The target is a DUF2958 domain-containing protein from Campylobacterota.

Target sequence: MSKLIPQTLRSNIPDLCETEGSTNPLCHVKLFTPDSNWTWFIIEFSKADAKTCYGYVQGMDSELGYFTLEELESIHGPLGLAIERDISFTPTPLAQIKKDEHESR

Starting minibinder sequence: SRAEDLAMVKPKEESRDTFIALAKRAAAAPEGEQPGILDQLIEIARRFRGPLRGLFYLSMEQYGVPSRLVQEFHDALQ

Predicted starting complex, target first:
Amino acid sequence: MSKLIPQTLRSNIPDLCETEGSTNPLCHVKLFTPDSNWTWFIIEFSKADAKTCYGYVQGMDSELGYFTLEELESIHGPLGLAIERDISFTPTPLAQIKKDEHESR
Amino acid sequence: SRAEDLAMVKPKEESRDTFIALAKRAAAAPEGEQPGILDQLIEIARRFRGPLRGLFYLSMEQYGVPSRLVQEFHDALQ
């Protein structure tokens, strides 16, 4: 059971590969480590397995990639804190996420 | 490609238990034993493209691998 992507949000998130070919897809969910500096922006979520995500990952590097909710739920930071969802995040184009990242560096 | 990366999700999940066990060993090992364990961590991660490596870094942090080793891990994978 994953609390990171509430059921009410899942229907609005594209299935895996539905945004393939888009140069600027929406990021629908922001997940983050409260006691470290990692962020996941979810672009696609698998309807088939309710587990696999495609998104933009900010950490050691910033890259698009696949990850699973199961992996994220298993992670705790150095102070023992679990990954959390940013409840104030609204769907935001990937290009804007990258622009905001660049300007805060 | 996205298709290649998607095909690697399950193999990555299967590698995580081995990686976590090695990370725990690295965090507990005397400094003299750490380079050999680091080499094994690097070998696992090299099987995957950069976008698939993120949670290996967090596993190292979660299990207390010294930041020096995490930086060496990162440098080796560049």
């Amino acid at each position: 059971m994953s609390k990171l992507i509430p059921q009410t949000l899942r229907s609005n998130i594209p299935d895996l590969c539905e945004t393939e070919g888009s140069t600027n897809p929406l990021c629908h969910v922001k997940l983050f480590t409260p006691d470290s500096n990692w962020t996941w922006f979810i672009i696609e979520f698998s309807k088939a397995d309710a587990k696999t995500c495609y998104g933009y990952v900010q950490g050691m590097d910033s890259e698009l990639g696949y990850f699973t909710l199961e992996e994220l739920e298993s992670i705790h930071g150095p102070l023992g804190l679990a990954i959390e969802r940013d409840i104030s995040f609204t769907p935001t184009p990937l290009a804007q996420i990258k622009k905001d990242e660049h300007e805060s560096r | 490609s996205r298709a290649e990366d998607l095909a690697m999700v399950k193999p990555k999940e299967e590698s995580r238990d081995t990686f976590i066990a090695l990370a725990k060993r690295a965090a507990a090992a005397p400094e003299g034993e750490q380079p050999g364990i680091l080499d094994q961590l690097i070998e696992i991660a090299r099987r995957f493209r950069g976008p698939l490596r993120g949670l290996f870094y967090l596993s190292m942090e979660q299990y207390g691998v010294p930041s020096r080793l995490v930086q060496e891990f990162h440098d080796a994978l560049q």

All structures and effects here are computed rather than measured, and each effect comes from comparing predicted interfaces.

## Variant 1: L58S

The L58S substitution is predicted to reduce affinity for the target. Binder L58, on helix 3, lies against target W38, W40 and I75, whereas serine reaches only W38. A small polar side chain probably leaves this hydrophobic patch poorly covered, and new hydrogen bonds elsewhere, to target W38 and D61, do not make up for it. The starting sequence remains the working design.

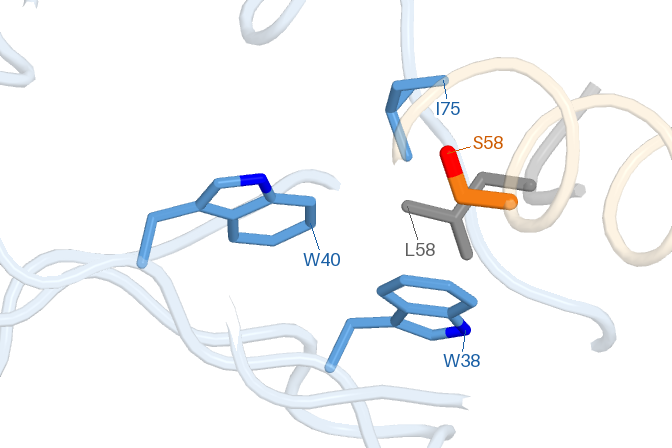
L58S beside target W38, W40 and I75, with the old side chain in gray, the new one in orange and target residues in blue. Only one of the repeated predictions is pictured each time, with dashes for its possible hydrogen bonds; a bond that most other predictions lack is treated as absent in the text.

## Variant 2: L52Y/L58Y

Scored L52Y/L58Y, both on helix 3. Predicted verdict: loss. Binder L52 only grazes target Y66, while Y52 rests against it and hydrogen-bonds to its backbone. Binder Y58 keeps target W38 and I75 but trades W40 for T33, S36 and G77, and binder E61 loses target S36 and P78. The larger ring at 58 may displace its neighbour, though neither edit is tested alone. Both are dropped.

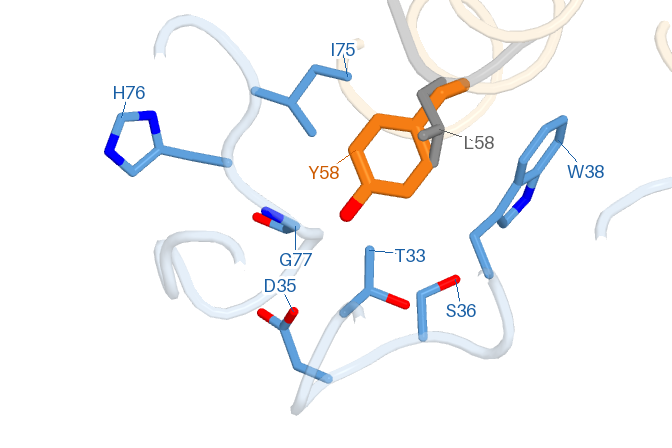
L58Y with target residues including T33, S36, W38, I75 and G77.

## Variant 3: K12Y/Q71R

For the binder in complex with the target, K12Y/Q71R is predicted to be an affinity-enhancing change. On helix 1, binder K12 forms a salt bridge with target E71; tyrosine instead lies against that glutamate and hydrogen-bonds to it. Binder R16 takes over the salt bridge, giving up a hydrogen bond to target S74. Binder position 71, on helix 4, has no lasting target contact before or after.

The fuller engagement of target E71 is a plausible cause, but the two edits cannot be separated. Both enter the working design.

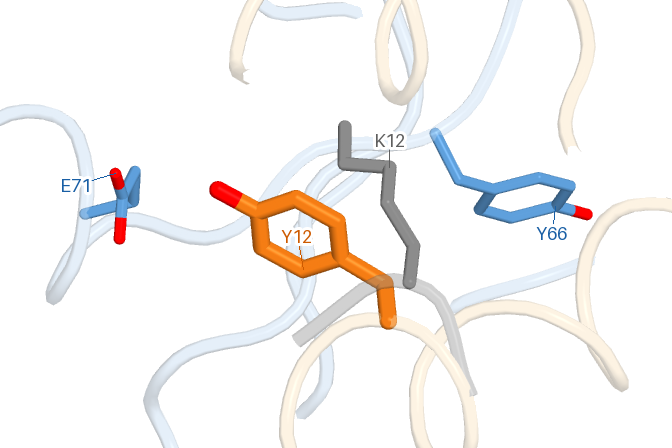
K12Y with target Y66 and E71.

## Variant 4: L52E/L58H

The L52E/L58H substitutions are predicted to be about neutral for affinity. Glutamate at binder 52 gives up leucine's marginal contacts with target Y66 and F67. Histidine at binder 58 loses target W40 but holds W38 and I75, so the W40 contact appears dispensable here. A compact ring may cover enough of the patch, or a restored hydrogen bond from binder R16 to target S74 may compensate. The working design is unchanged.

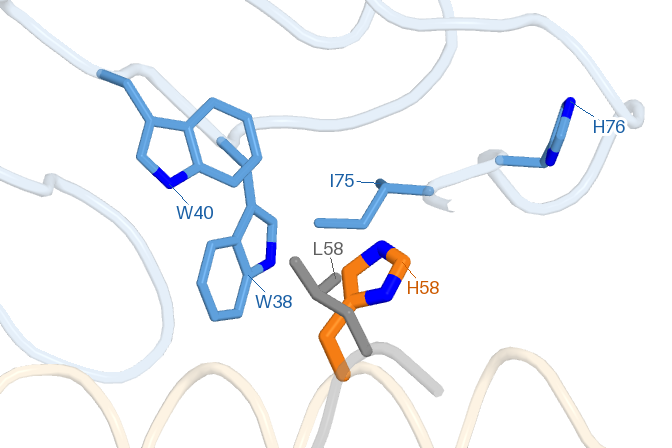
L58H with target W38, W40, I75 and H76.

## Variant 5: R2L/V9I

Scored R2L/V9I, both on helix 1. Predicted verdict: loss. Binder R2 lies along target E20 and Y54, forms a salt bridge with E44 and hydrogen-bonds to Y66. Leucine can make neither polar interaction and touches only Y66. Meanwhile, binder position 9 moves from target Y66 to T52 and T68. Either change could account for the result, and neither is kept.

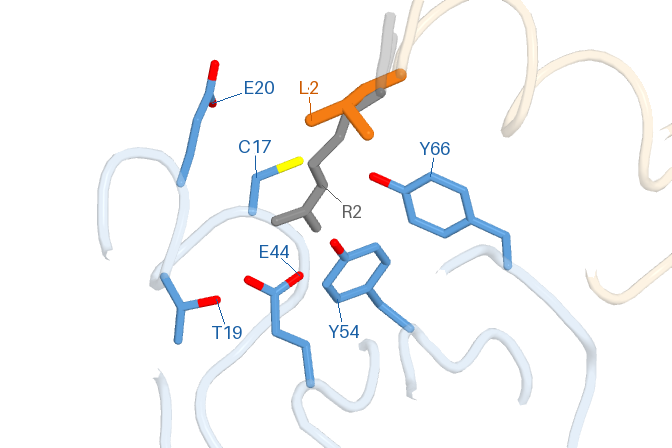
R2L with target residues including E20, E44, Y54 and Y66.

## Variant 6: L6Q/P51H

In the modelled complex, L6Q/P51H is an affinity-reducing change. On helix 1, binder Q6 keeps target Y66 but loses leucine's hydrophobic contact with L16. On helix 3, binder P51 sits against target V57, E63, L64, G65 and F67. Histidine loses L64 and F67 while adding hydrogen bonds, both involving backbone atoms, with target E63 and Y66. These bonds may not repay the lost packing or the loss of proline's rigidity. Both edits are set aside.

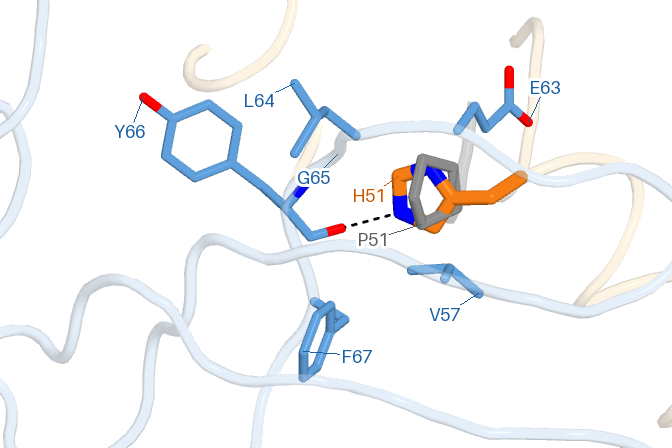
P51H with target V57 and the stretch from E63 to F67.

## Variant 7: S59R

The S59R substitution is predicted to enhance affinity for the target. Binder S59, on helix 3, scarcely reaches target E71. Arginine forms a salt bridge with it and hydrogen-bonds to both the side chain and the backbone of target S74. Its length and positive charge seem well matched to this acidic helix. Nearby, binder E61 regains target S36 and P78, while binder Q62 loses its hydrogen bond to the target H76 backbone. S59R joins the working design.

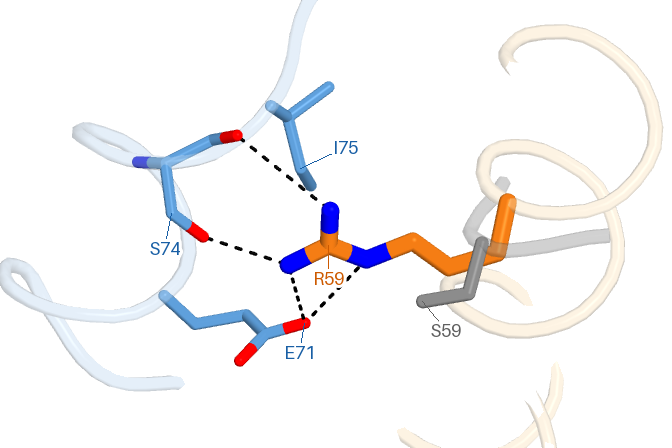
S59R with target E71, S74 and I75.

## Variant 8: R2K/E61N

Scored R2K/E61N. Predicted verdict: about neutral. Binder K2 still touches target Y54 and Y66, but lacks arginine's E20 contact, E44 salt bridge and Y66 hydrogen bond. On helix 3, the shorter binder N61 loses the hydrogen bond to target S36 and only brushes P78. These polar interactions apparently matter less than the structure suggests. The working design retains R2 and E61.

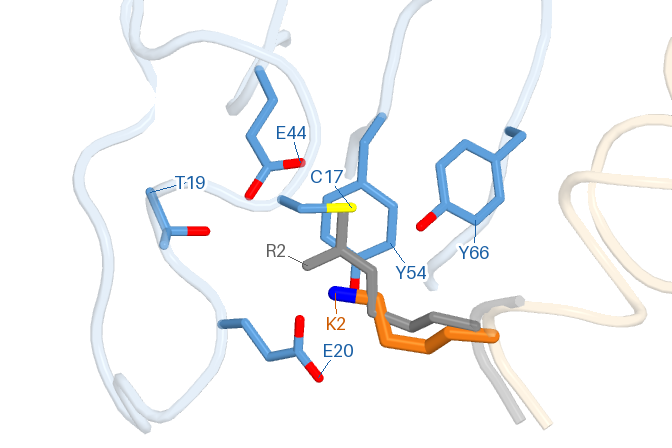
R2K with target residues including E20, E44, Y54 and Y66.

## Variant 9: L55K

For the bound minibinder, L55K is computed to be an affinity-reducing change. Binder L55, on helix 3, rests on target E71; lysine touches both E71 and L72 but forms no salt bridge. The contacts alone do not explain the loss. One possibility is the cost of partly burying an unpaired charge near target W40 and F67. Leucine stays.

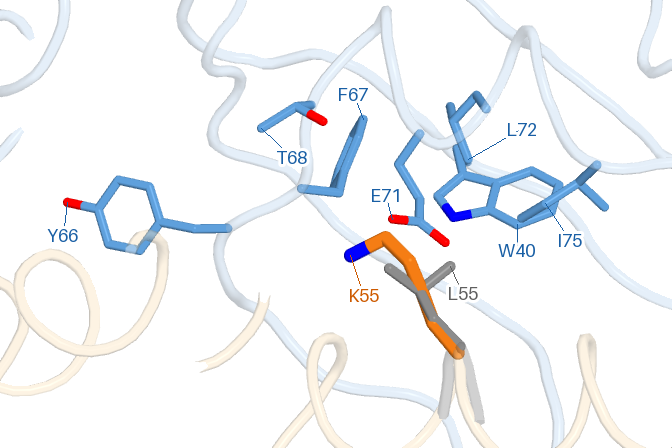
L55K with target residues including W40, F67, E71 and L72.

## Variant 10: P51W/H74V

The P51W/H74V substitutions are expected to reduce affinity for the target. Binder W51 makes the same hydrogen bonds to target E63 and Y66 as histidine does, but loses V57 and L64. On helix 4, binder V74 preserves the contact with target M60. Elsewhere, contacts with target L16, K51 and S36 disappear. A bulky ring at binder 51 may shift how the helices sit, although H74V could also contribute. Neither edit is carried forward.

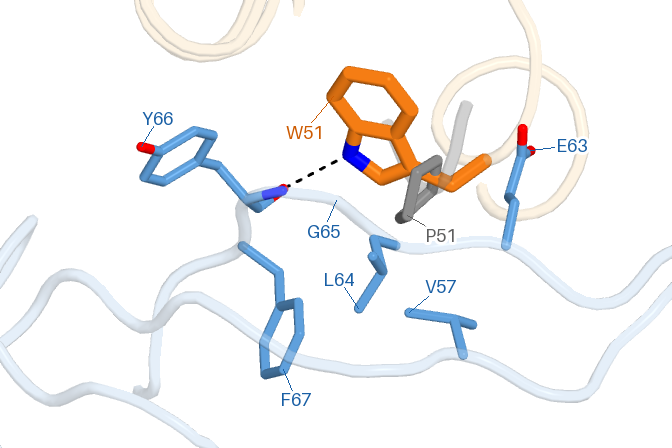
P51W with target V57 and residues E63 through F67.

## Variant 11: R2P/L58F

Scored R2P/L58F. Predicted verdict: loss. Proline at binder 2 leaves only a glancing contact with target Y66 in place of arginine's network. Binder F58 keeps target W38 and I75 and exchanges W40 for T33 and H76. As with tyrosine at 58, binder E61 loses target S36 and P78, which suggests that a large ring disturbs this region. The cost cannot be assigned to one edit, and the working design stands.

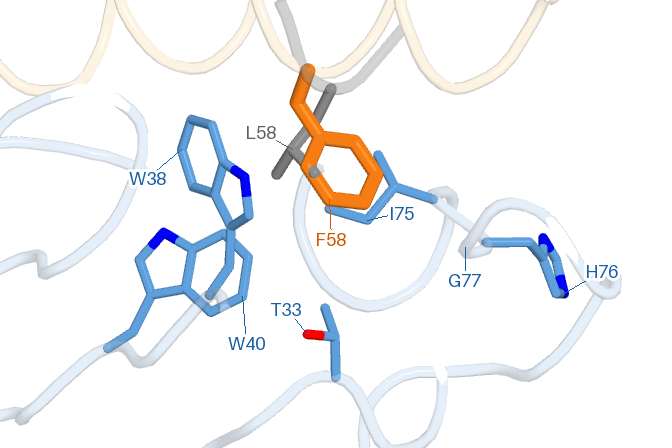
L58F with target T33, W38, W40, I75, H76 and G77.

## Variant 12: R2A/G54I

In complex with the target, R2A/G54I is predicted to be a roughly affinity-neutral change. Binder A2 retains only a contact with target Y66. On helix 3, binder G54 hardly meets target W38, whereas isoleucine reaches W38, V57, D61 and E63. The added packing may offset the loss of arginine, or both edits may matter little. Neither is adopted.

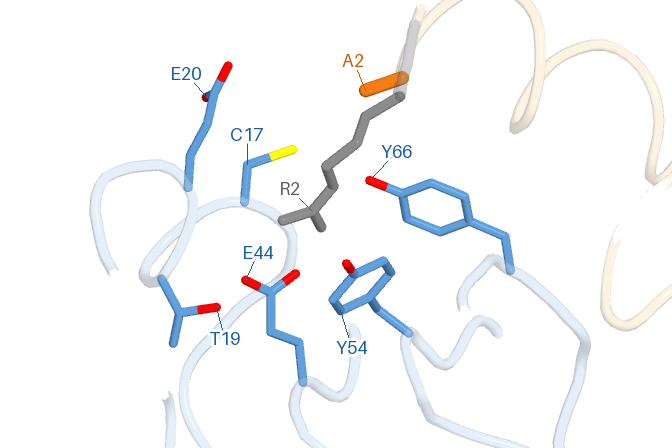
R2A with target residues including E20, E44, Y54 and Y66.

## Variant 13: L55V/E61N

The L55V/E61N substitutions leave predicted affinity about the same. Binder V55 keeps leucine's contact with target E71, and binder N61 again gives up target S36 and most of its contact with P78. Set beside L55K, this suggests that position 55 accepts a smaller hydrophobic residue more readily than a charged one. The working design does not change.

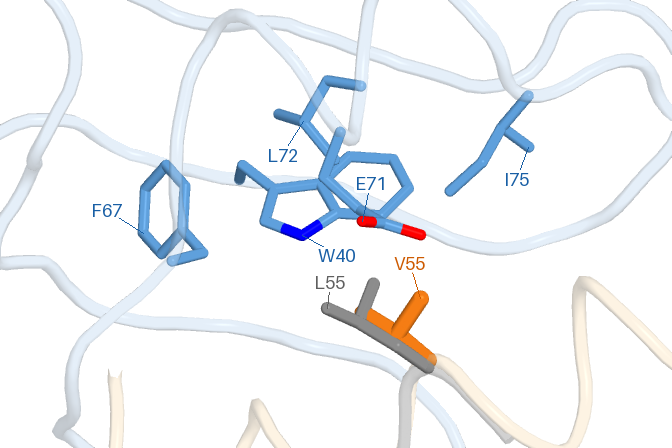
L55V with target W40, F67, E71, L72 and I75.

## Variant 14: L41M/F73V

Scored L41M/F73V. Predicted verdict: gain. Neither binder position, 41 on helix 2 or 73 on helix 4, makes a persistent target contact before or after, so direct contacts offer no explanation. Elsewhere, binder V70 now meets target M60, binder H74 hydrogen-bonds to target D61, and binder R59 leans on target I75. Repacking within the binder may let helix 4 settle against the target, though each edit's share is unknown. Both enter the working design.

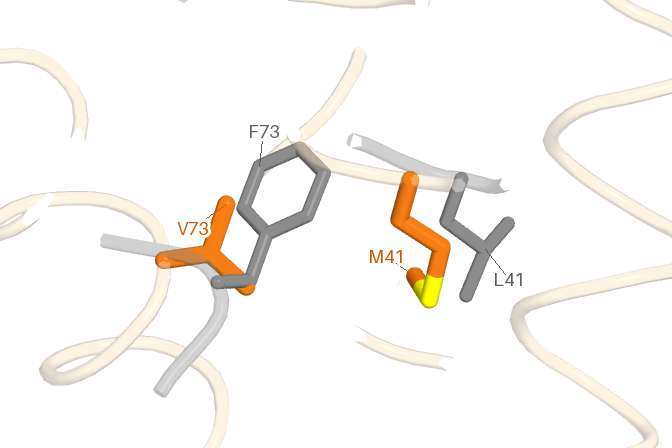
L41M and F73V, with no target residue near enough to be drawn.

## Variant 15: R16S/G54I

For the modelled complex, R16S/G54I is an affinity-reducing change. Serine at binder 16, on helix 1, loses arginine's salt bridge and nearly all its packing with target E71. Binder I54 again reaches target W38, V57, D61 and E63, while binder Y57 and V70 lose target M60. Because G54I also appears in a neutral variant, R16S is the likelier cause, but the partner edit and background differ there. Both edits are dropped.

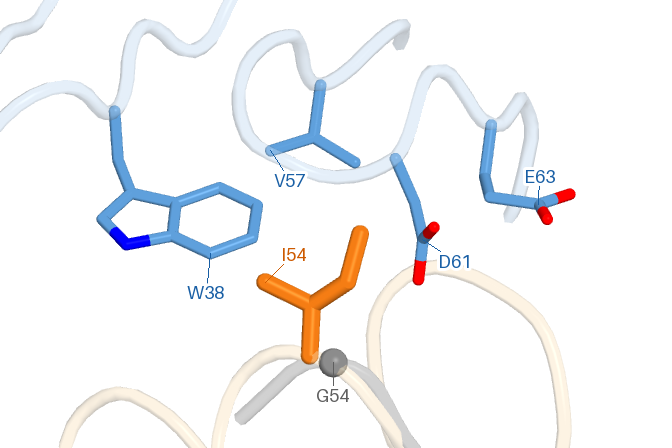
G54I with target W38, V57, D61 and E63.

## Variant 16: E13T

The E13T substitution is predicted to be about neutral with respect to affinity. Binder E13, on helix 1, forms a salt bridge with target K51 but also sits near the like charge of target E70. Threonine makes no stable target contact, so removing an attraction and a repulsion together may leave the balance unchanged. The working design keeps E13.

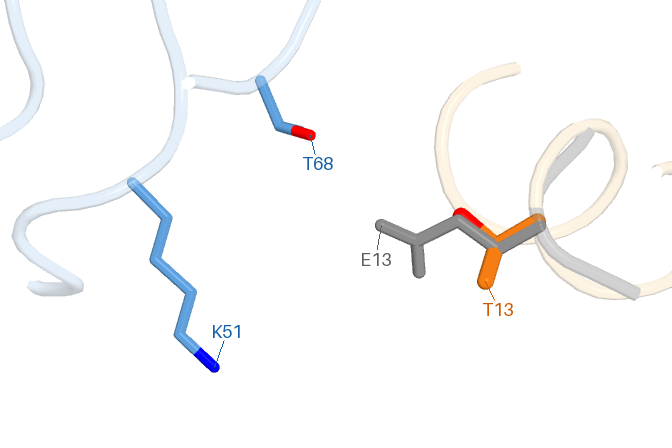
E13T with target K51 and T68.

## The final design and what the target favors

The best design is variant 14, which carries K12Y/L41M/S59R/Q71R/F73V. It is predicted to bind far better than the starting sequence, and its interface is modelled with confidence.

Final sequence: SRAEDLAMVKPYEESRDTFIALAKRAAAAPEGEQPGILDQMIEIARRFRGPLRGLFYLRMEQYGVPSRLVREVHDALQ

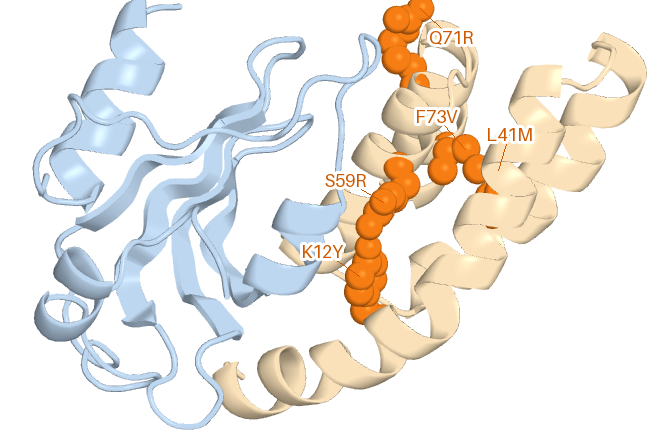
The whole final complex, with the target in pale blue, the binder in pale orange and side chains that differ from the start as orange spheres.

The predictions favor surrounding target E71 with long side chains that can donate hydrogen bonds: tyrosine at binder 12 and arginines at 16 and 59, the last also reaching target S74. S59R has the clearest support, as the only gain from a single edit.

On helix 3, they favor moderately sized hydrophobic residues. Leucine at binder 58 covers target W38, W40 and I75, with histidine tolerated in one paired variant. Leucine or valine suits binder 55, and proline at binder 51 fits against the target strand around L64. Binder D5 and L6 against target Y66, and binder Y57, V70 and H74 around target M60, extend the interface. M41 and V73 are favored as a pair, although they make no steady target contact.

The predictions argue directly against serine at binder 58 and lysine at 55. Less certainly, because the edits come in pairs, they disfavor tyrosine or phenylalanine at 58, histidine or tryptophan at 51, glutamine at 6 and serine at 16. Binder positions 13 and 61 look more permissive. So does position 2, where lysine and alanine appear in neutral variants, although leucine and proline appear in variants with lower predicted affinity.